The target is a Uma2 family endonuclease from Actinomycetes, possibly a single domain of the full protein.

Target sequence: MAMPMQFDPLVDLDGMWTTALADRYLPLPELPQARYECTDGRLVMTPAEVGSNSFGEARLIRLLAPAAEAAGFYVYGQVNLTFGPQRWIQPDVTVLHTLPATELLP

Starting binder sequence: IIIEIDEDEGVISIDNPEEDISREEILEVLRALAKFAKKHSKNEEEVDAVIKQIEEREKEFDKEN

The predicted pose of the binder on its target:
Amino acid sequence: MAMPMQFDPLVDLDGMWTTALADRYLPLPELPQARYECTDGRLVMTPAEVGSNSFGEARLIRLLAPAAEAAGFYVYGQVNLTFGPQRWIQPDVTVLHTLPATELLP
Amino acid sequence: IIIEIDEDEGVISIDNPEEDISREEILEVLRALAKFAKKHSKNEEEVDAVIKQIEEREKEFDKEN
Repeated sequence: MAMPMQFDPLVDLDGMWTTALADRYLPLPELPQARYECTDGRLVMTPAEVGSNSFGEARLIRLLAPAAEAAGFYVYGQVNLTFGPQRWIQPDVTVLHTLPATELLP
Repeated sequence: IIIEIDEDEGVISIDNPEEDISREEILEVLRALAKFAKKHSKNEEEVDAVIKQIEEREKEFDKEN
């Protein structure tokens, strides 16, 4: 008999998500283009439809960068920011006050 | 548009900018940057630089409208 479980990563791993589990189970087949973020081991999914706009991102970076760079900060486009094994985000635009070690960026 | 500041990690994250980013959205981002700079800047010159950018953008928007 196959295992009786209907293993559903979204349900069964809620609260337990890690970067390692994300590498193994994401993207979900039903949401292959979604943005996947994690807060305290809980997965957050943003559909791809209007979640990012590369034209708007480029305009925002161009408008923001002079002020940010004058203050000594660093501006990125889309980047994965990993704060810990169970906490990461994928902002459309990011400003950092210092260049991080490798743990904050993929 | 969603703007979040993580003061402990020293990050501003911005999600869902619109294709035609509005005047209010630009100012909101710049004000977030000013708040961020007040927290993380080591001197007043860096904070003043951001504040001047906000003032210049406000003047540009008023002139255009």

All structures and outcomes described here are computational predictions, and none has been checked in the lab.

## Step 1: A37V

The edit A37V ranks worse than the starting design, which remains the parent sequence. A37 sits in the binder's first helix and rests against the target's F73. Valine keeps that contact and also reaches the target's A71, so the extra contact does not explain the drop. One possibility is that a branched side chain, which suits a helix less well than alanine does, is awkward in this spot.

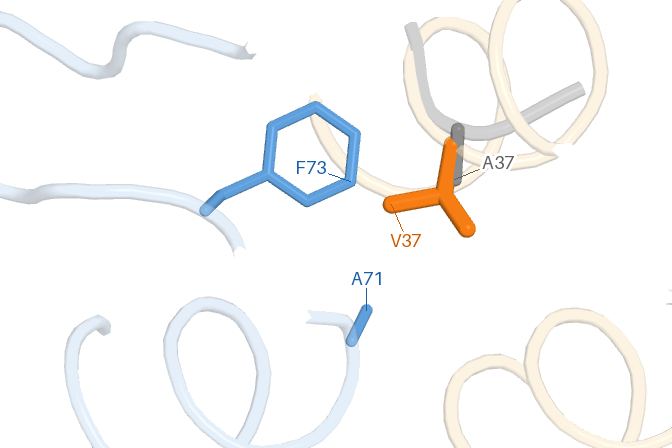
A37V beside the target's A71 and F73, with the old side chain in gray, the new one in orange and target residues in blue. These views use one predicted model apiece and draw its polar contacts as dashes; some don't hold up in repeat predictions, and the text doesn't count them.

## Step 2: I12F+E18N+A37W

With I12F+E18N+A37W, the design ranks far worse, and the model can no longer place it reliably on the target. In the parent sequence, I12 lies in the binder's second strand, where it pairs backbone to backbone with the target's V95 and leans on it. Binder E18, in a loop, only grazes the target's N53 and G56, while A37 meets the target's F73. Large aromatic rings may crowd positions 12 and 37, but no single edit can be blamed. All three are dropped.

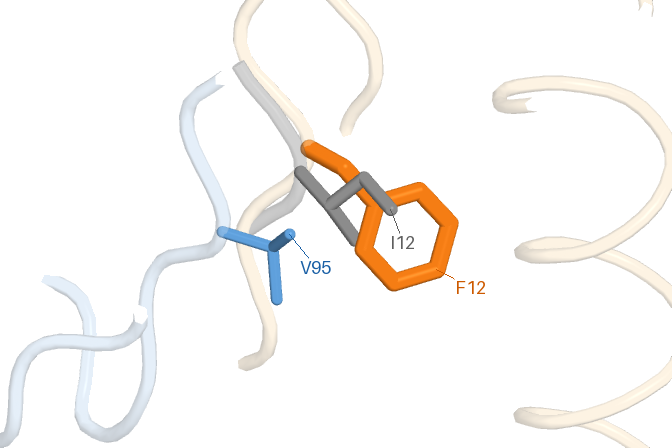
Close-up of I12F with the target's V95.

## Step 3: F36N

F36N ranks worse and is set aside. From the first helix, the binder's F36 lies against the target's F73, L96 and H97, whereas asparagine reaches only F73. Packing is also lost elsewhere, between binder I12, V29 and L33 and target V95, L60 and L64, respectively. A small polar amide probably cannot fill the space of the ring, and the neighboring hydrophobic contacts seem to loosen as a result.

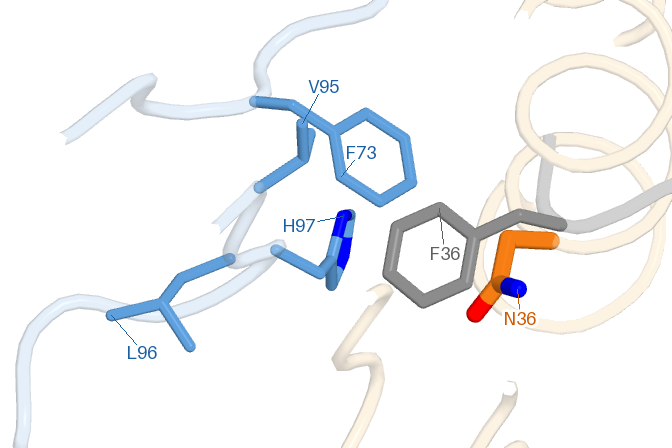
F36N shown with target residues F73, V95, L96 and H97.

## Step 4: H40F

H40F ranks better and becomes the parent sequence. One helical turn beyond F36, the binder's histidine touches the target's H97. Phenylalanine keeps that contact and adds the target's F73. The likely benefit is a less polar ring that extends the hydrophobic cluster already formed around F73 by the binder's L33, F36 and A37.

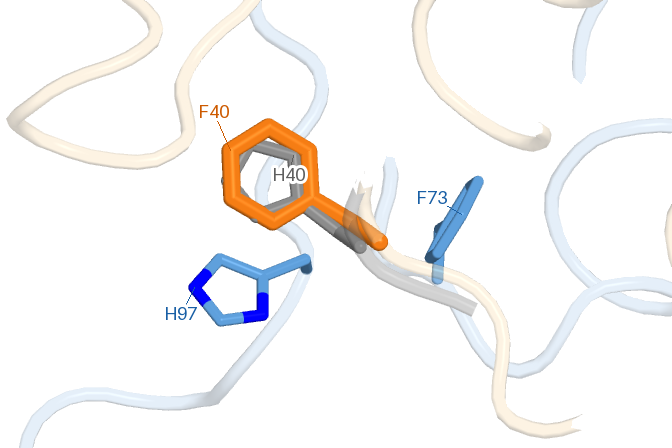
H40F next to the target's F73 and H97.

## Step 5: F40D

Changing the same position again, F40D ranks far worse, with no dependable prediction of how the chains meet. The edit removes the ring that lay against the target's F73 and H97 and substitutes a short, charged side chain. Aspartate is costly to strip of water, so it is plausibly a poor neighbor for an aromatic patch. F40 stays.

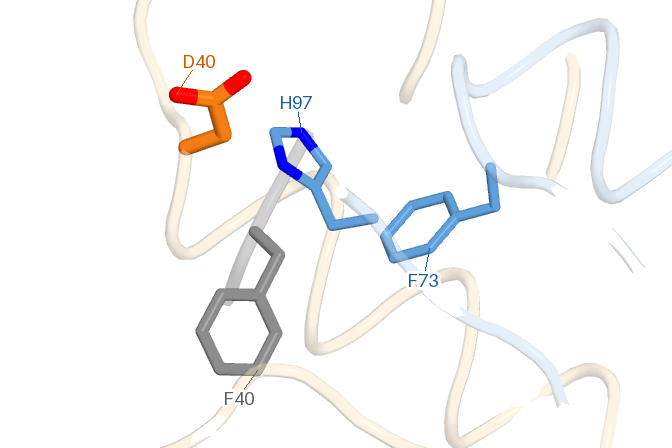
F40D with the target's F73 and H97.

## Step 6: F36S+F40W+E46W

The combination F36S+F40W+E46W ranks far worse and leaves the binder's placement uncertain. It alters both binder rings that meet the target's F73 and H97, shrinking one and enlarging the other. It also puts a bulky ring in the second helix, where E46 touches the target's A71. Losing F36 was unfavorable in step 3 and may matter here too, though the tryptophans cannot be judged separately. The parent sequence is unchanged.

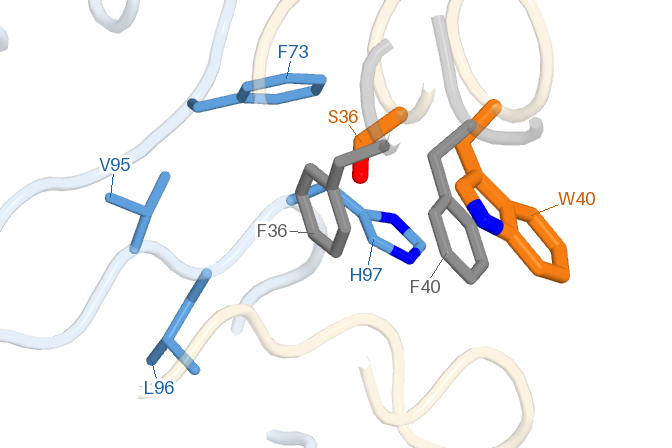
F36S and F40W among target residues F73, V95, L96 and H97.

## Step 7: D6W+D15Y+N16R

D6W+D15Y+N16R ranks about level with the parent sequence and is not carried forward. In the binder's first strand, D6 forms a salt bridge with the target's R87; tryptophan instead lies against the target's F83, R87 and I89. In the second strand, D15 pairs with the target's R35 but sits near the like charges of its E37 and D92. Tyrosine gives up that salt bridge, hydrogen bonds to E37 and contacts the target's R35, Q90 and P91.

In the following loop, binder R16 keeps the backbone hydrogen bond to the target's D92 and spreads over its N53, G56 and E57. Meanwhile, binder V11 loses touch with the target's F83. The new packing may simply offset the lost interactions.

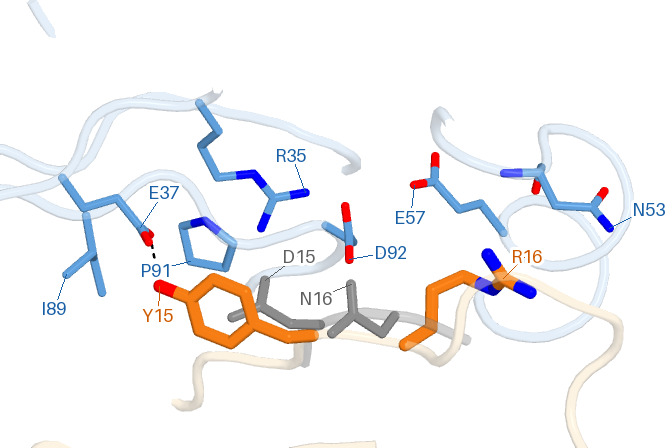
D15Y and N16R with nearby target residues, including R35, E37, N53, E57 and D92.

## Step 8: P17V

The design ranks better with P17V, which joins the parent sequence. In the loop after the binder's second strand, both proline and valine nestle against the target's G56, E57 and D92. Valine also makes a backbone hydrogen bond to D92. Proline has no backbone NH to donate, so the gain probably comes from supplying that group while keeping a compact nonpolar side chain.

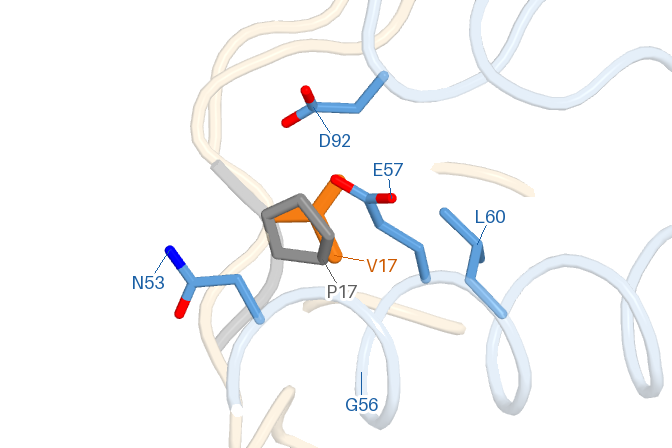
P17V with the target's N53, G56, E57, L60 and D92.

## Step 9: I12N

I12N ranks far worse, and the model finds no arrangement it trusts, so isoleucine is retained. The binder's I12 both hydrogen bonds through its backbone to the target's V95 and covers it with its side chain. Asparagine could in principle make the same backbone bond, but it is polar and less inclined to form a strand. The pairing therefore seems to depend on the side chain as well.

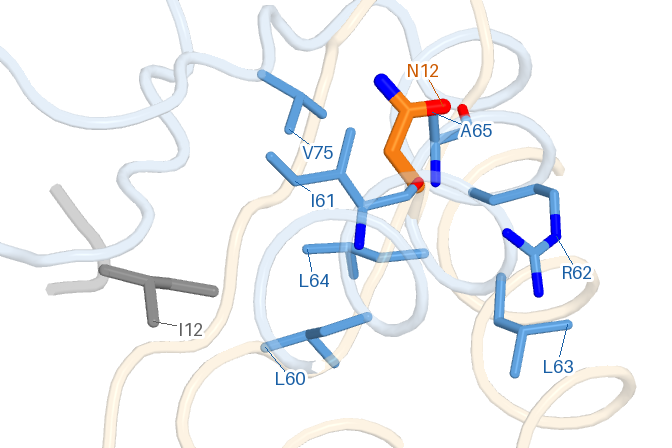
The I12N variant laid onto the earlier design's pose, with target residues L60 through A65 and V75.

## Step 10: E18M+E19G+E46Q

The ranking hardly moves with E18M+E19G+E46Q, and the parent sequence stands. Binder loop positions 18 and 19 only brush the target around N53, before and after the edits. In the second helix, Q46 keeps the contact with the target's A71 and adds a hydrogen bond to its backbone.

Other contacts shift in both directions: binder E9 gains a salt bridge to the target's R87, for example, while binder L33 slips away from the target's L64. These changes may cancel out, and the three glutamates appear dispensable as a group.

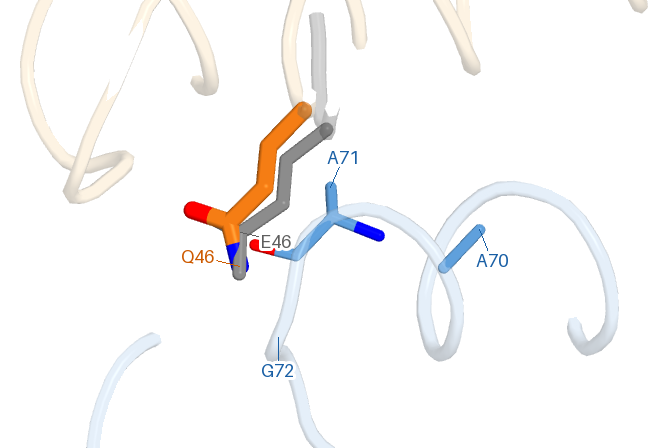
E46Q beside the target's A70, A71 and G72.

## Step 11: L33S+F40Y+E46A

L33S+F40Y+E46A ranks far worse and is discarded, with no reliable complex to inspect. In the parent sequence, L33 projects from the first helix into a hydrophobic patch made of the target's L64, A67, A68 and F73. Serine is much smaller and polar, which makes it a reasonable suspect. However, the hydroxyl added at binder position 40, near the target's F73 and H97, and the shortened side chain facing the target's A71 could also contribute.

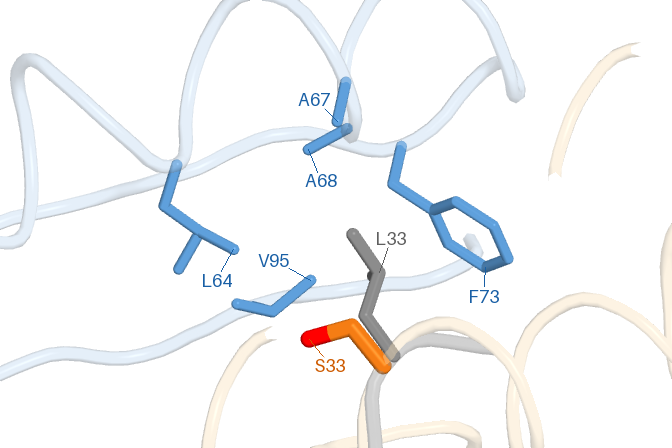
L33S with target residues L64, A67, A68, F73 and V95.

## Step 12: L33W

On its own, L33W ranks far worse and is not kept. Tryptophan touches the same target residues as leucine and reaches A71 as well. Binder I21 and I26 also gain contacts, but binder I12, V29 and F40 lose their packing with the target's V95, L64 and F73, respectively. The larger ring seems to push the surrounding hydrophobic residues out of place, costing more than it adds.

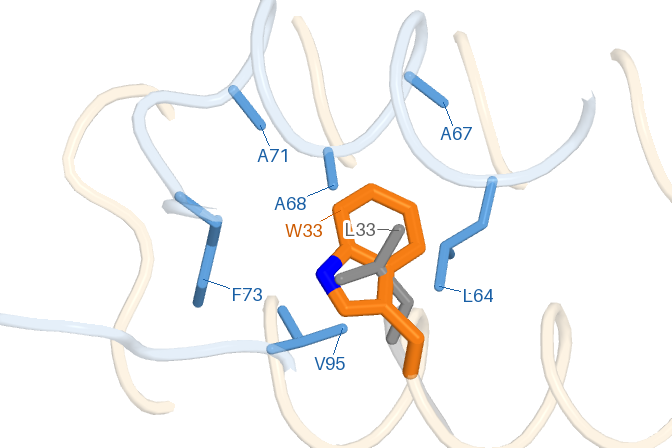
L33W among the target's L64, A67, A68, A71, F73 and V95.

## Step 13: L33A

The smaller substitution L33A also ranks far worse, so leucine remains. Alanine only skims the target's L64 and no longer reaches A67, A68 or F73. A new salt bridge from binder E9 to target R87 and a backbone hydrogen bond from binder V17 to target N53 do not compensate. Together with step 12, this suggests a site with a narrow size preference, which alanine underfills and tryptophan overfills.

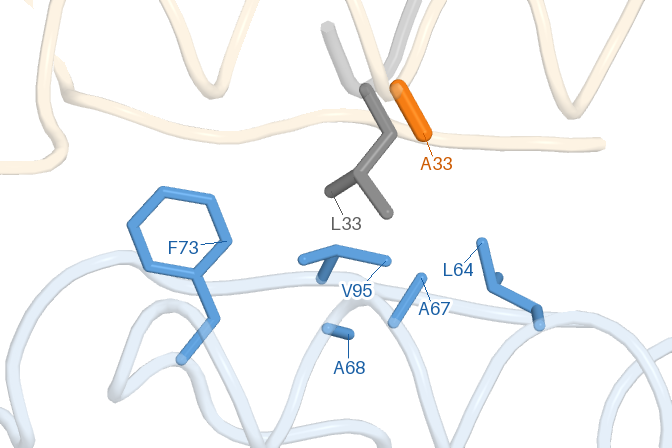
L33A with the target's L64, A67, A68, F73 and V95.

## Step 14: E9Y+I14V+E19N

E9Y+I14V+E19N ranks better, and all three edits enter the parent sequence. In the loop before the binder's second strand, Y9 keeps the contact with the target's F83, hydrogen bonds to its backbone and reaches the target's L104. Within the strand, V14 preserves the backbone pairing with the target's D92 and V93 and still touches L60, though it no longer packs against V93.

Where binder E19 made only glancing contacts, N19 settles against the target's N53 and F55 and forms hydrogen bonds with N53 and the backbone of F55 and G56. Binder D15 loses its hydrogen bond to the backbone of target D92. Better anchoring of the two loops is a plausible explanation, but the edits were not tried separately.

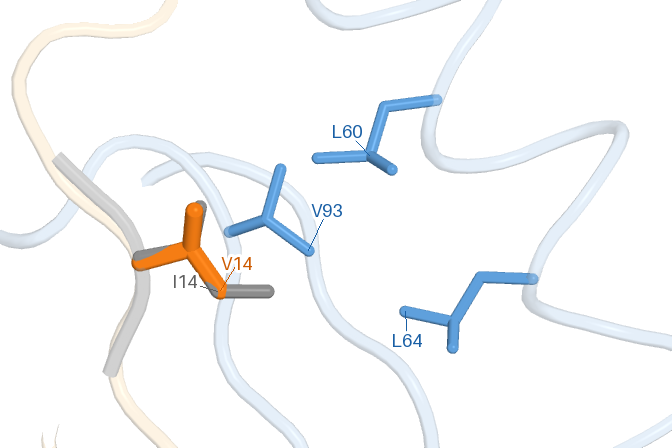
I14V with the target's L60, L64 and V93.

## Step 15: D6E

Although it preserves the charge, D6E ranks far worse, and D6 is retained. The binder's aspartate forms a salt bridge with the target's R87, while the longer glutamate finds no lasting partner. Binder E46 gains the target's A70, but binder N19, Q53 and R57 lose packing with the target's F55, P66 and L63, respectively.

Step 7 gave up the same salt bridge without a net penalty, though tryptophan supplied packing in its place and other edits were present. Glutamate may fare badly because it offers neither, but the size of the drop is not fully explained.

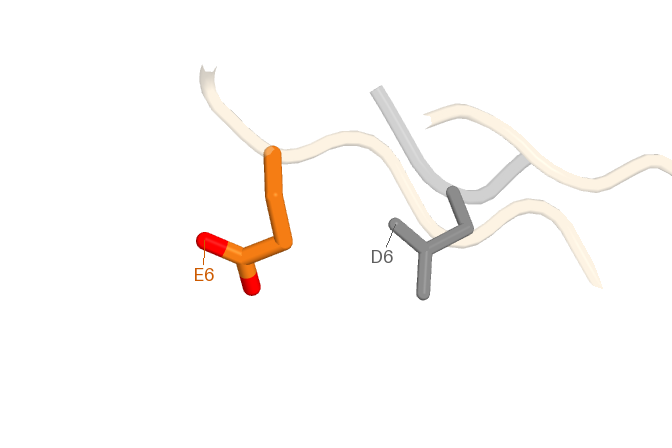
D6E with the old binder laid onto the new pose, where no target residue is close enough to be drawn.

## Step 16: E18Y

E18Y makes no appreciable difference to the ranking and is not adopted. Tyrosine rests against the target's N53, which glutamate only grazed, and binder V17 gains a contact with the target's L60. As in step 10, this loop position seems too peripheral for its side chain to matter much.

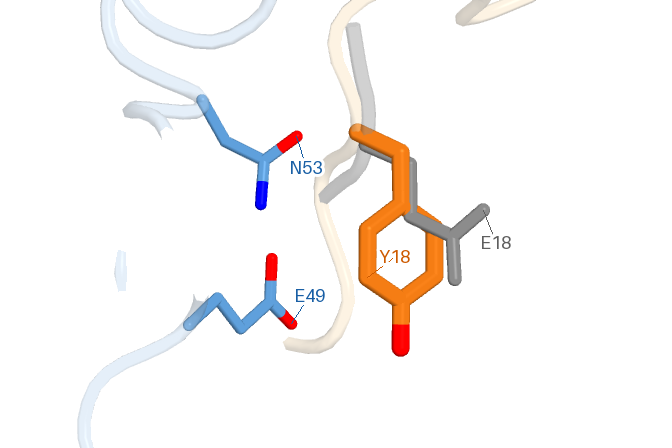
E18Y near the target's E49 and N53.

## The final design and what the target wants

The best design is the parent sequence from step 14, carrying E9Y+I14V+P17V+E19N+H40F. It ranks far better than the start, and its interface is predicted with confidence.

Final binder sequence: IIIEIDEDYGVISVDNVENDISREEILEVLRALAKFAKKFSKNEEEVDAVIKQIEEREKEFDKEN

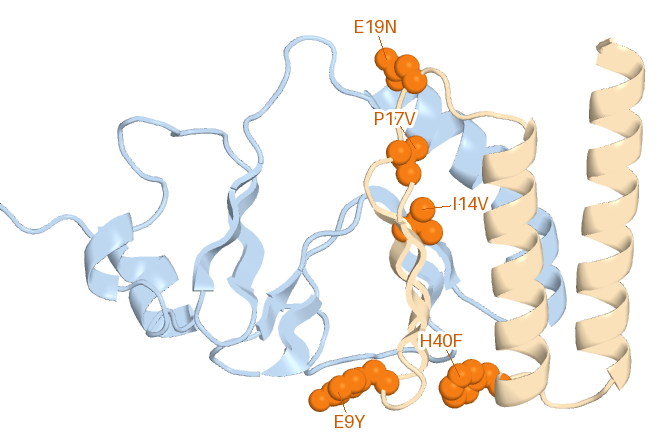
The final complex, with the target in pale blue, the binder in pale orange and the side chains that differ from the start as orange spheres.

The predictions favor a binder that pairs a strand with the target's D92 to H97 segment and lays a hydrophobic helix over its L60, L63, L64 and F73. Binder positions 10, 12 and 14 provide the backbone pairing, with isoleucine preferred at 12 and valine accommodated at 14. On the helix, I26, V29 and L30 cover the target's leucines, and position 33 needs a medium hydrophobic side chain such as leucine. Phenylalanines at 36 and 40, with a small alanine at 37, suit the target's F73 and H97.

Around this core, the predictions favor aspartate at binder position 6 facing the target's R87, and valine over proline at 17, where the backbone can bond to the target's D92. Tyrosine at 9 and asparagine at 19 belong to a favorable combination, while position 18 looks tolerant. The changes to avoid are small polar or charged side chains at 12, 36 and 40, a much larger or smaller residue at 33, extra bulk at 37 and glutamate at 6. Added contacts alone are not expected to strengthen binding, especially when they displace the packing already in place.